# Nanobody mutations against a bacterial four-helix bundle protein

The target, a bacterial four-helix bundle protein: MNQQELEDRLIYFAADIVNFIEMLPATTAGKHFAGQLVRSGTSPALNYGEARGAESRKDFIHKNKVVLKELRESLIALKIIKIVKLIYGDQFLLNKLLKESDELVSIFVATLKSLGGK

The starting binder, a nanobody (VHH): EVQLVESGGGVVQPGGSLRLSCAASGFTISDNYMYWYRQAAGIERELIARISTSGDTAYVDSVKGRFTISRDNSENTMYLQMNSLRAEDTGLYYCAKLRRNSGGLVTEFIWGQGTLVTVSS

Modelled complex:
Amino acid sequence: MNQQELEDRLIYFAADIVNFIEMLPATTAGKHFAGQLVRSGTSPALNYGEARGAESRKDFIHKNKVVLKELRESLIALKIIKIVKLIYGDQFLLNKLLKESDELVSIFVATLKSLGGK
Amino acid sequence: EVQLVESGGGVVQPGGSLRLSCAASGFTISDNYMYWYRQAAGIERELIARISTSGDTAYVDSVKGRFTISRDNSENTMYLQMNSLRAEDTGLYYCAKLRRNSGGLVTEFIWGQGTLVTVSS
């Protein structure tokens, strides 16, 4: 998967996150996770886009670490939402996001290992 | 007043077909994510199908390829076409939508009364 394909995948992930948070309930927990996910779920695409224009290898690695951090935060938030059943209706979108965030975490873990260990 | 009224349930033999209807009033069905749930005896209601505002559909694996969700915006009605029915499809079928407050935040589901589907050999 080339860098453009990965960036597009992160953009679609961000779009799915934006649609998902609109289904969270008007409760303290629902508002909390909506705020967290709008930031952590959209930040990966933005930071990866900047990483593609990085001025140095060190800058590229740093931006990829930020992407991974935000993806992990998103994955954990989605897991908590599933465990406590904090969503009324659309389990299809929740399950899609759980799968996609887990796969994206794996991709960035592998990418960073390649950059740092080779 | 927002209402959902399911109809079309009945008794069929395994392998048979039914079409369920969900007539909506008090809101525009195409402006809302719409859901089909079912409830078998002794089990919590389970989501089985969804149609989004753009018409994008999703199904649980157990009904995929056998059930088709659709809507007719001119009649403000959602449908569930159920083919190749099995004994495990027996249950009470509900349509549902999200209720939102004036700020657009979700507060609850709105449910219909349900329509009973019995698949018996």

The site on the target comprises Asn19, Glu22, Met23, Lys31, Gln91, Phe92 and Leu93 in helices, and Leu24, Pro25, Ala26, Tyr88, Gly89 and Asp90 in loops. Numbering runs sequentially along each chain and follows no antibody scheme.

All structures and binding outcomes here are computed predictions, not laboratory measurements. Each variant carries one binder mutation and is compared with the template, meaning the best design so far. The first template is the starting nanobody, which cannot be placed on the target with confidence.

## Arg50Ser

Problem: Binder Arg50, in CDR2, has no established target partner. Is Arg50Ser a help, a hindrance or neither for predicted binding?

Solution: A hindrance. Serine gives up both reach and positive charge. Either might matter, but the variant has no reliable pose to show which.

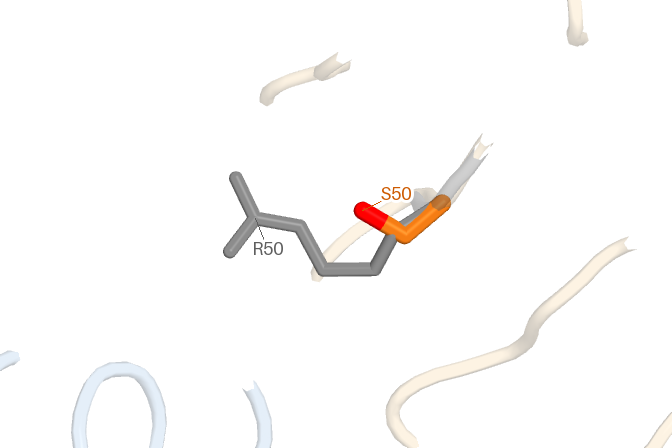
Arg50Ser, with the old side chain gray and the new one orange; target residues, blue in close-ups, are too distant to appear here. These views use one predicted model apiece and draw its polar contacts as dashes; some don't hold up in repeat predictions, and the text doesn't count them.

## Ala58Val

Problem: Binder Ala58 is also in CDR2, its contacts unknown. Which tag suits the Ala58Val prediction: better, worse or tie?

Solution: Worse. The binder remains unplaced. Valine branches right beside the backbone, so it may need room that alanine's single methyl does not.

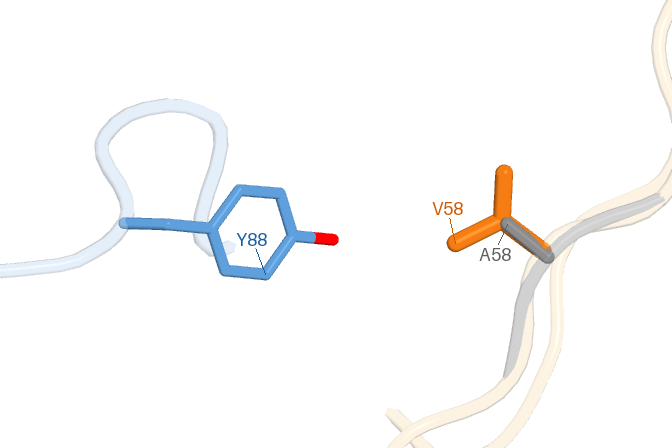
Ala58Val near target Tyr88, with the template overlaid on the variant's pose.

## Ala58Ile

Problem: Ala58Ile gives the same alanine a longer branched side chain. Does it compromise predicted binding relative to the template?

Solution: Yes, it does. No trustworthy contacts emerge. Extra hydrocarbon generally pays only when it can be buried against a matching surface.

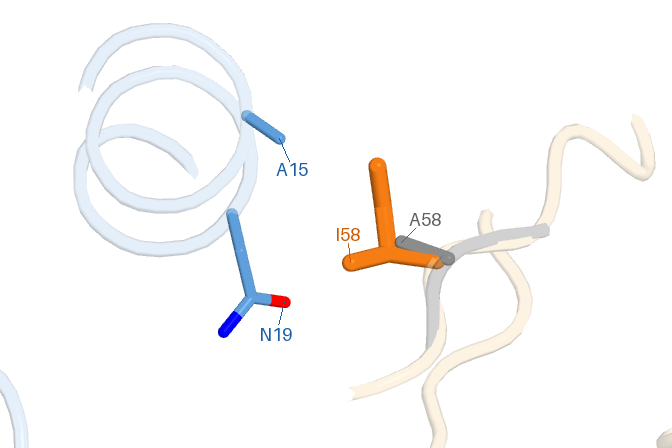
Ala58Ile in the variant's pose, with target Ala15 and Asn19.

## Thr107Leu

Problem: Binder Thr107 lies in CDR3, with no assignable contacts. What is your verdict on Thr107Leu: help, hindrance or neither?

Solution: A predicted hindrance. The pose stays uncertain. Leucine removes a hydroxyl and the branch next to the backbone, which could alter the loop's preferred shape.

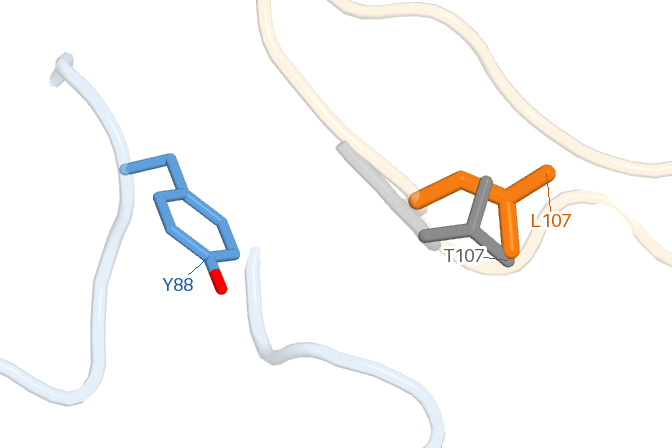
Thr107Leu with target Tyr88.

## Val106Phe

Problem: Val106Phe puts an aromatic ring on a CDR3 position whose partners are unresolved. Would you tag it better, worse or tie?

Solution: Worse, as computed. No dependable interface appears. Both residues are hydrophobic, so size or shape is the likelier difficulty.

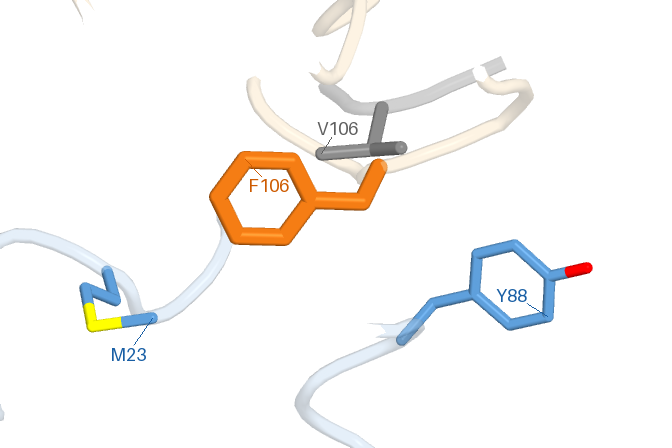
Val106Phe in the variant's pose, with target Met23 and Tyr88.

## Ala58Trp

Problem: Ala58Trp replaces the unplaced CDR2 methyl with the largest side chain. Does that compromise binding?

Solution: Yes, in the prediction. Contacts remain unclear, but the result agrees with valine and isoleucine in suggesting that bulk is unwelcome here.

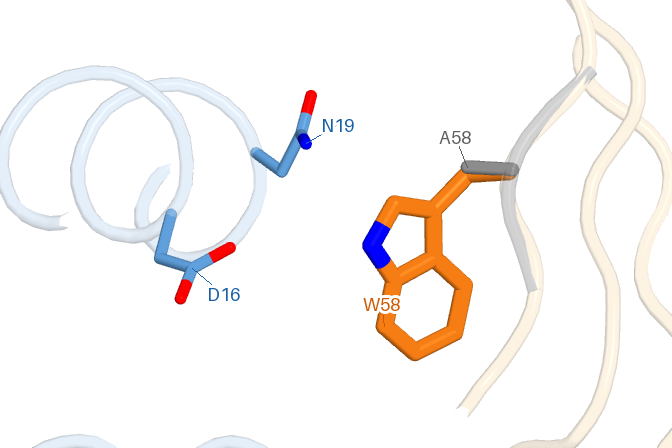
Ala58Trp in the variant's pose, with target Asp16 and Asn19.

## Val106Tyr

Problem: Binder Val106 has no known partner to lose, and Val106Tyr supplies a ring tipped with a hydroxyl. Help, hindrance or neither?

Solution: A hindrance to modelled binding. The variant finds no secure position, and the ability to hydrogen-bond apparently does not make up for the ring.

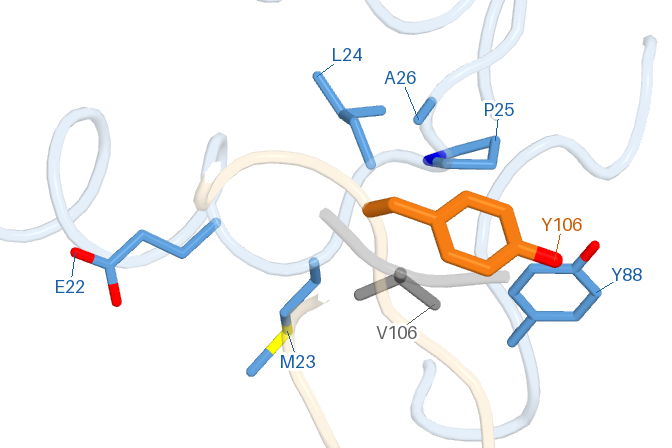
Val106Tyr with target Glu22 through Ala26 and Tyr88.

## Leu98Phe

Problem: Binder Leu98 sits early in CDR3, its contacts undetermined. Is the Leu98Phe variant better, worse or tied?

Solution: It is predicted to be worse. No reliable contacts explain this, though a flat, rigid ring may fit poorly where flexible leucine can adjust.

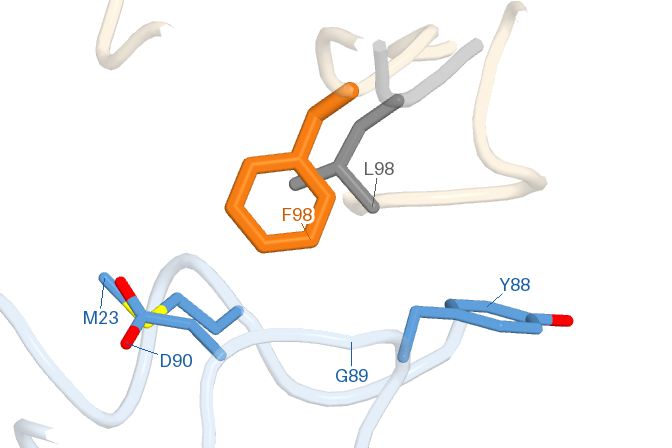
Leu98Phe with target Met23, Tyr88, Gly89 and Asp90.

## Arg50Tyr

Problem: Arg50Tyr makes this CDR2 residue, still without a known partner, neutral but keeps it large. Does it compromise predicted binding?

Solution: Yes. The pose is again doubtful. Since small serine and large tyrosine both lose ground, arginine's charge may matter more than its bulk.

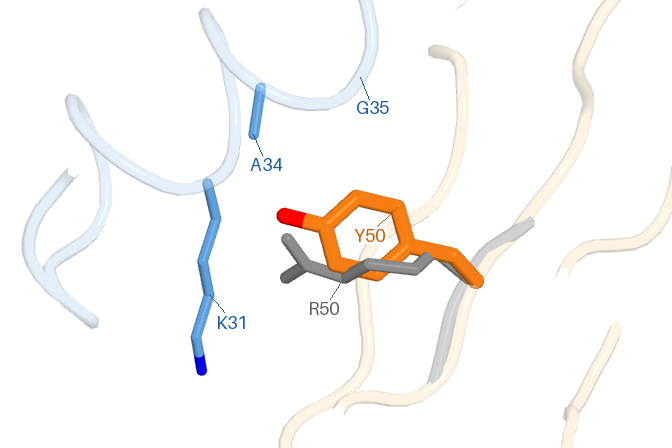
Arg50Tyr in the variant's pose, with target Lys31, Ala34 and Gly35.

## Tyr35Asn

Problem: Binder Tyr35, in CDR1, has no defined target contacts. Does Tyr35Asn help, hinder or do neither?

Solution: It hinders predicted binding. No convincing pose results. Asparagine can still hydrogen-bond, so the loss may lie in tyrosine's reach and broad packing surface.

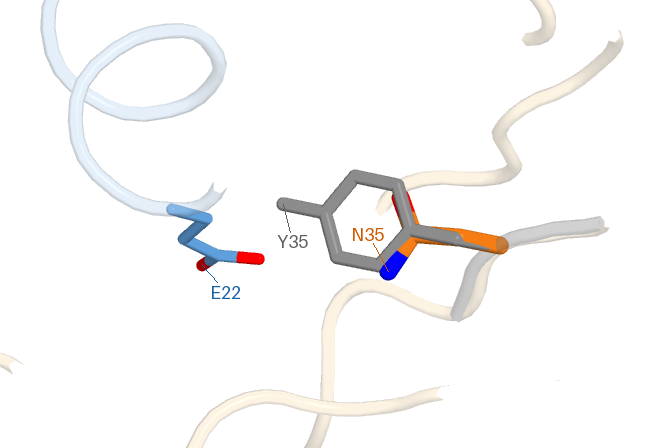
Tyr35Asn in the variant's pose, with target Glu22.

## Leu105Val

Problem: Leu105Val shortens a hydrophobic CDR3 side chain whose target neighbours are uncertain. Better, worse or tie?

Solution: Worse, by prediction. Valine might fall short of a surface that leucine reaches, although there is no firm pose to confirm it.

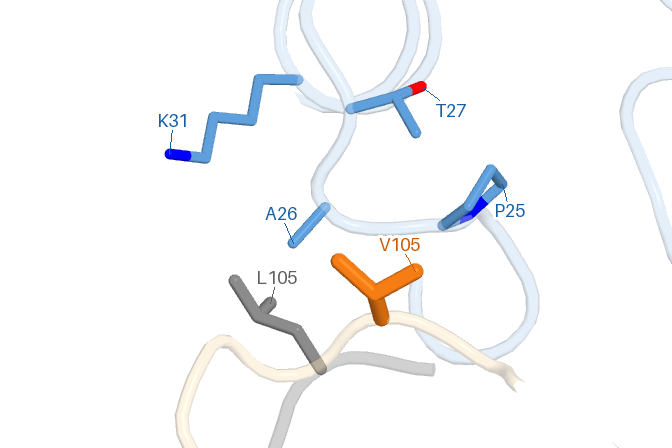
Leu105Val with target Pro25, Ala26, Thr27 and Lys31.

## Ala58Thr

Problem: Ala58Thr brings a small polar group to the unplaced CDR2 position. Does it compromise binding?

Solution: Yes, it is expected to. Contacts offer no explanation. Threonine resembles valine in shape, and their shared result points to size more than polarity.

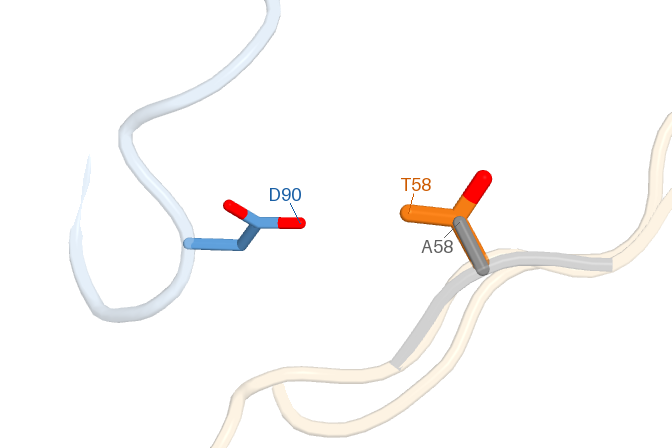
Ala58Thr in the variant's pose, with target Asp90.

## Val106Trp

Problem: Val106Trp installs a double ring in CDR3, where valine's contacts are unresolved. Is your verdict help, hindrance or neither?

Solution: A computed hindrance. The binder's placement is still unsure. Phenylalanine, tyrosine and tryptophan all trail valine, suggesting that this position prefers something compact.

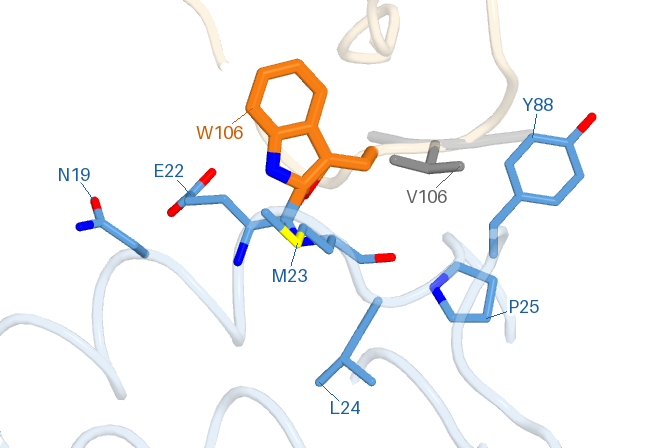
Val106Trp with target Asn19, Glu22 through Pro25, and Tyr88.

## Ala58Phe

Problem: Ala58Phe adds a phenyl ring to the CDR2 alanine, which has no assigned partner. Which tag applies: better, worse or tie?

Solution: Worse in the prediction, with no settled pose. Aliphatic, polar and aromatic replacements all rank below alanine, and their common feature is greater size.

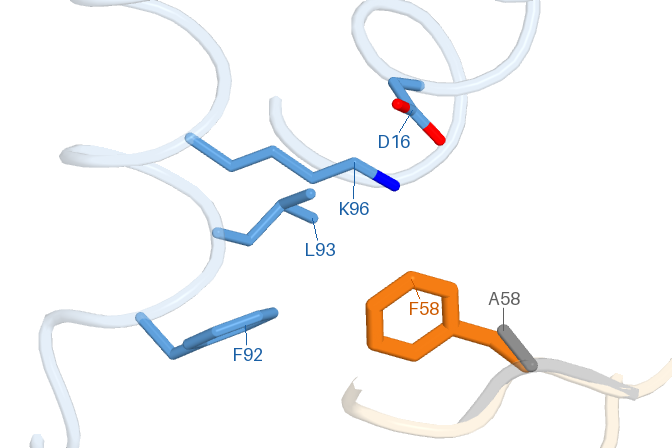
Ala58Phe in the variant's pose, with target Asp16, Phe92, Leu93 and Lys96.

## Tyr33Arg

Problem: Binder Tyr33 lies in CDR1, its partners unknown. Does Tyr33Arg compromise predicted binding relative to the template?

Solution: Yes, so the starting nanobody remains the template. Without a credible pose the cause is open, but trading a ring for a flexible, charged chain may sacrifice packing.

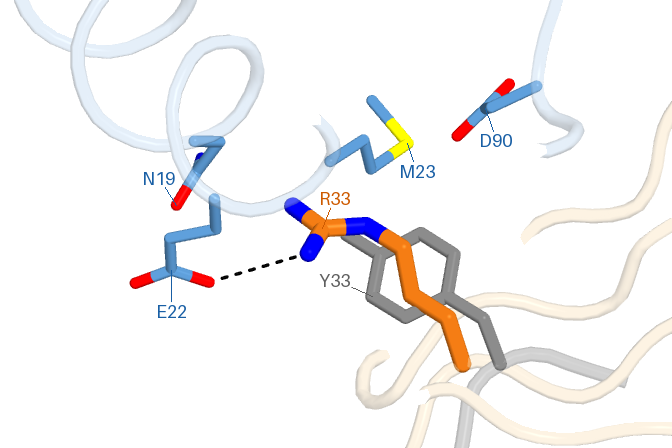
Tyr33Arg with target Asn19, Glu22, Met23 and Asp90.

## Glu108Gly

Problem: Binder Glu108 is an acidic CDR3 residue with no identifiable contacts. Glu108Gly removes its side chain altogether. Is that a help, a hindrance or neither?

Solution: A large help to predicted binding, and this variant becomes the template. The binder now takes a defined pose, in which Gly108 only grazes target Tyr88. So slight a contact is unlikely to explain the gain. More plausibly, glutamate's bulk or charge obstructs the approach to the target, or glycine's backbone freedom lets CDR3 adopt a better-fitting shape. This one mutation cannot separate those possibilities.

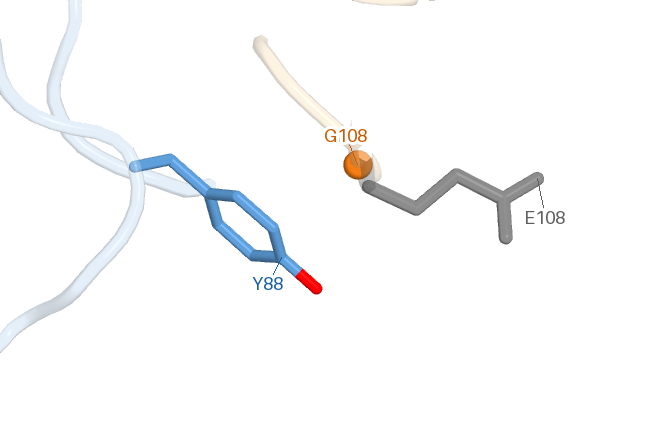
Glu108Gly with target Tyr88.

## Tyr33Arg with Gly108 present

Problem: In the template carrying Gly108, binder Tyr33 rests against target Met23. How would you tag Tyr33Arg in this setting: better, worse or tie?

Solution: Far worse, as predicted, so tyrosine stays. The variant can no longer be placed reliably, leaving no contacts to assign to Arg33. An aromatic face suits methionine's nonpolar, sulfur-containing side chain, whereas arginine's charge is costly to bury there. That mismatch is a plausible cause, and it is consistent with the same mutation's loss in the starting nanobody.

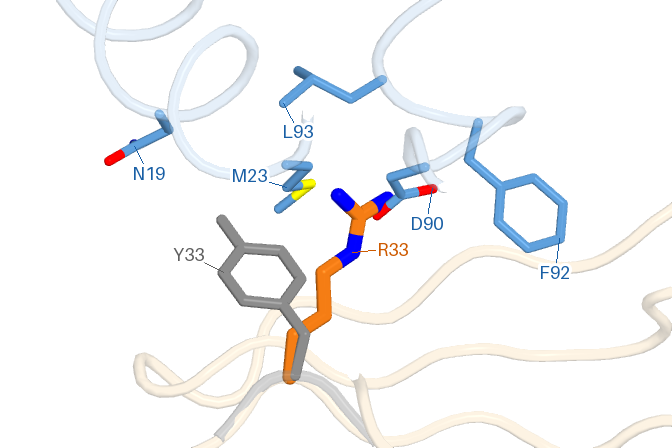
Tyr33Arg overlaid on the template's pose, with target Asn19, Met23, Asp90, Phe92 and Leu93.

## Val106Glu

Problem: Binder Val106 now nestles against target Met23 and Tyr88, and its backbone hydrogen-bonds to that of target Ala26. Does Val106Glu compromise binding?

Solution: Yes, predicted binding suffers greatly, and the template keeps valine. Glu106 makes no lasting target contact, and the pose shifts. Binder Leu105 leaves target Ala26, and binder Arg100 loses its hydrogen bond to the backbone of target Glu22. Binder Tyr33 moves off target Met23 to lie against Asn19 and hydrogen-bond with Asp16.

A carboxylate probably cannot shed its water to occupy valine's hydrophobic spot. The effects spread well beyond the mutated residue, and the new contacts do not compensate.

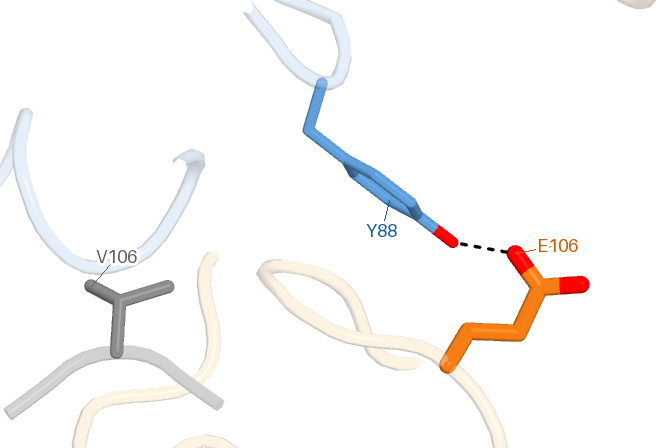
Val106Glu in the variant's pose, with target Tyr88.

## Phe109Met

Problem: Binder Phe109, in CDR3, leans on target Tyr88. Phe109Met exchanges its ring for an unbranched hydrophobic chain. What is your verdict: help, hindrance or neither?

Solution: A large predicted help, and the mutation is carried forward. Met109 keeps the contact with target Tyr88 and also meets Gly89. Because glycine has no side chain, a partner must fit closely against its backbone. Flexible methionine may follow this stretch of target loop more snugly than a rigid ring can.

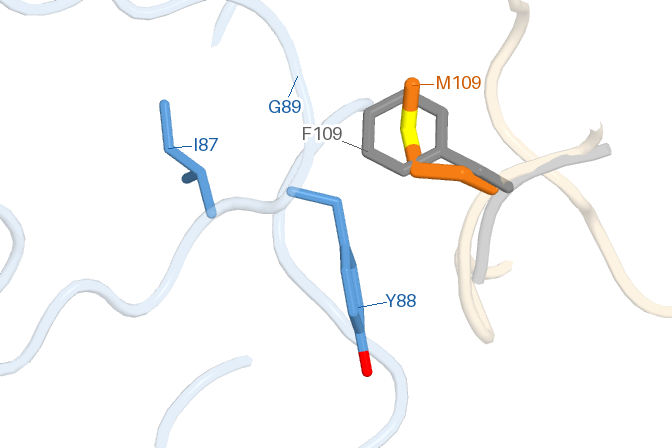
Phe109Met with target Ile87, Tyr88 and Gly89.

## The design with Glu108Gly and Phe109Met

The best design overall: EVQLVESGGGVVQPGGSLRLSCAASGFTISDNYMYWYRQAAGIERELIARISTSGDTAYVDSVKGRFTISRDNSENTMYLQMNSLRAEDTGLYYCAKLRRNSGGLVTGMIWGQGTLVTVSS

It differs from the start only by Glu108Gly and Phe109Met. Its predicted binding is far better, and its interface is modelled with confidence.

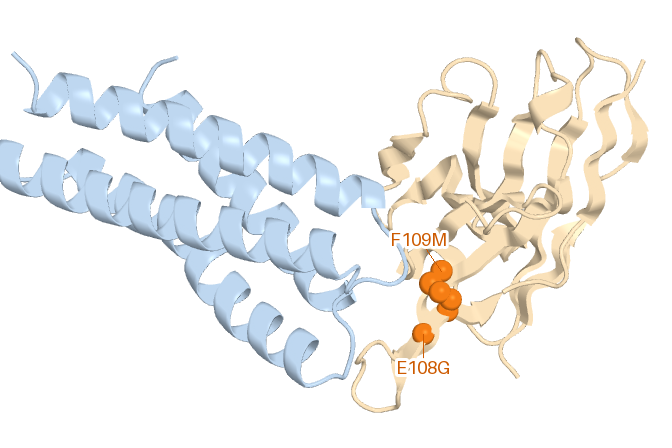
The whole final complex, with the target pale blue, the binder pale orange and the mutated positions 108 and 109 as orange spheres.

## What this target wants from a binder

The predictions favor hydrophobic cover for target Met23 and Tyr88. Binder Leu98 and Val106 each touch both, while Tyr33 lies against Met23 and Met109 spans Tyr88 and Gly89. This suggests a ring at binder position 33, aliphatic side chains at 98 and 106, and a flexible hydrophobe at 109, with glycine beside it at 108.

CDR3 also grips the target's backbone, through hydrogen bonds from binder Arg100 to target Glu22 and from the main chain of binder Val106 to target Ala26. Binder Leu105 covers that same alanine, which may be why the shorter valine does less well.

Around target Asp90, the predictions favor a positive charge and an aromatic neighbour. Binder Arg50 forms a salt bridge with it, which neither serine nor tyrosine could supply, and binder Tyr35 rests on target Gly89 and Asp90. Target Phe92 is surrounded by binder Arg50 and Ala58 and the framework residues Val60 and Leu47, the last also touching target Gln91. That close packing may explain the preference for alanine at 58.

The changes to avoid are enlarging binder Ala58, neutralizing Arg50, removing the rings of Tyr33 or Tyr35, shortening Leu105, placing a ring at 98 or 106, and putting leucine at 107. Most were tried only in a template with no reliable pose, so their structural explanations are tentative. The largest predicted penalties attach to arginine at 33, glutamate at 106 or 108, and phenylalanine in place of methionine at 109.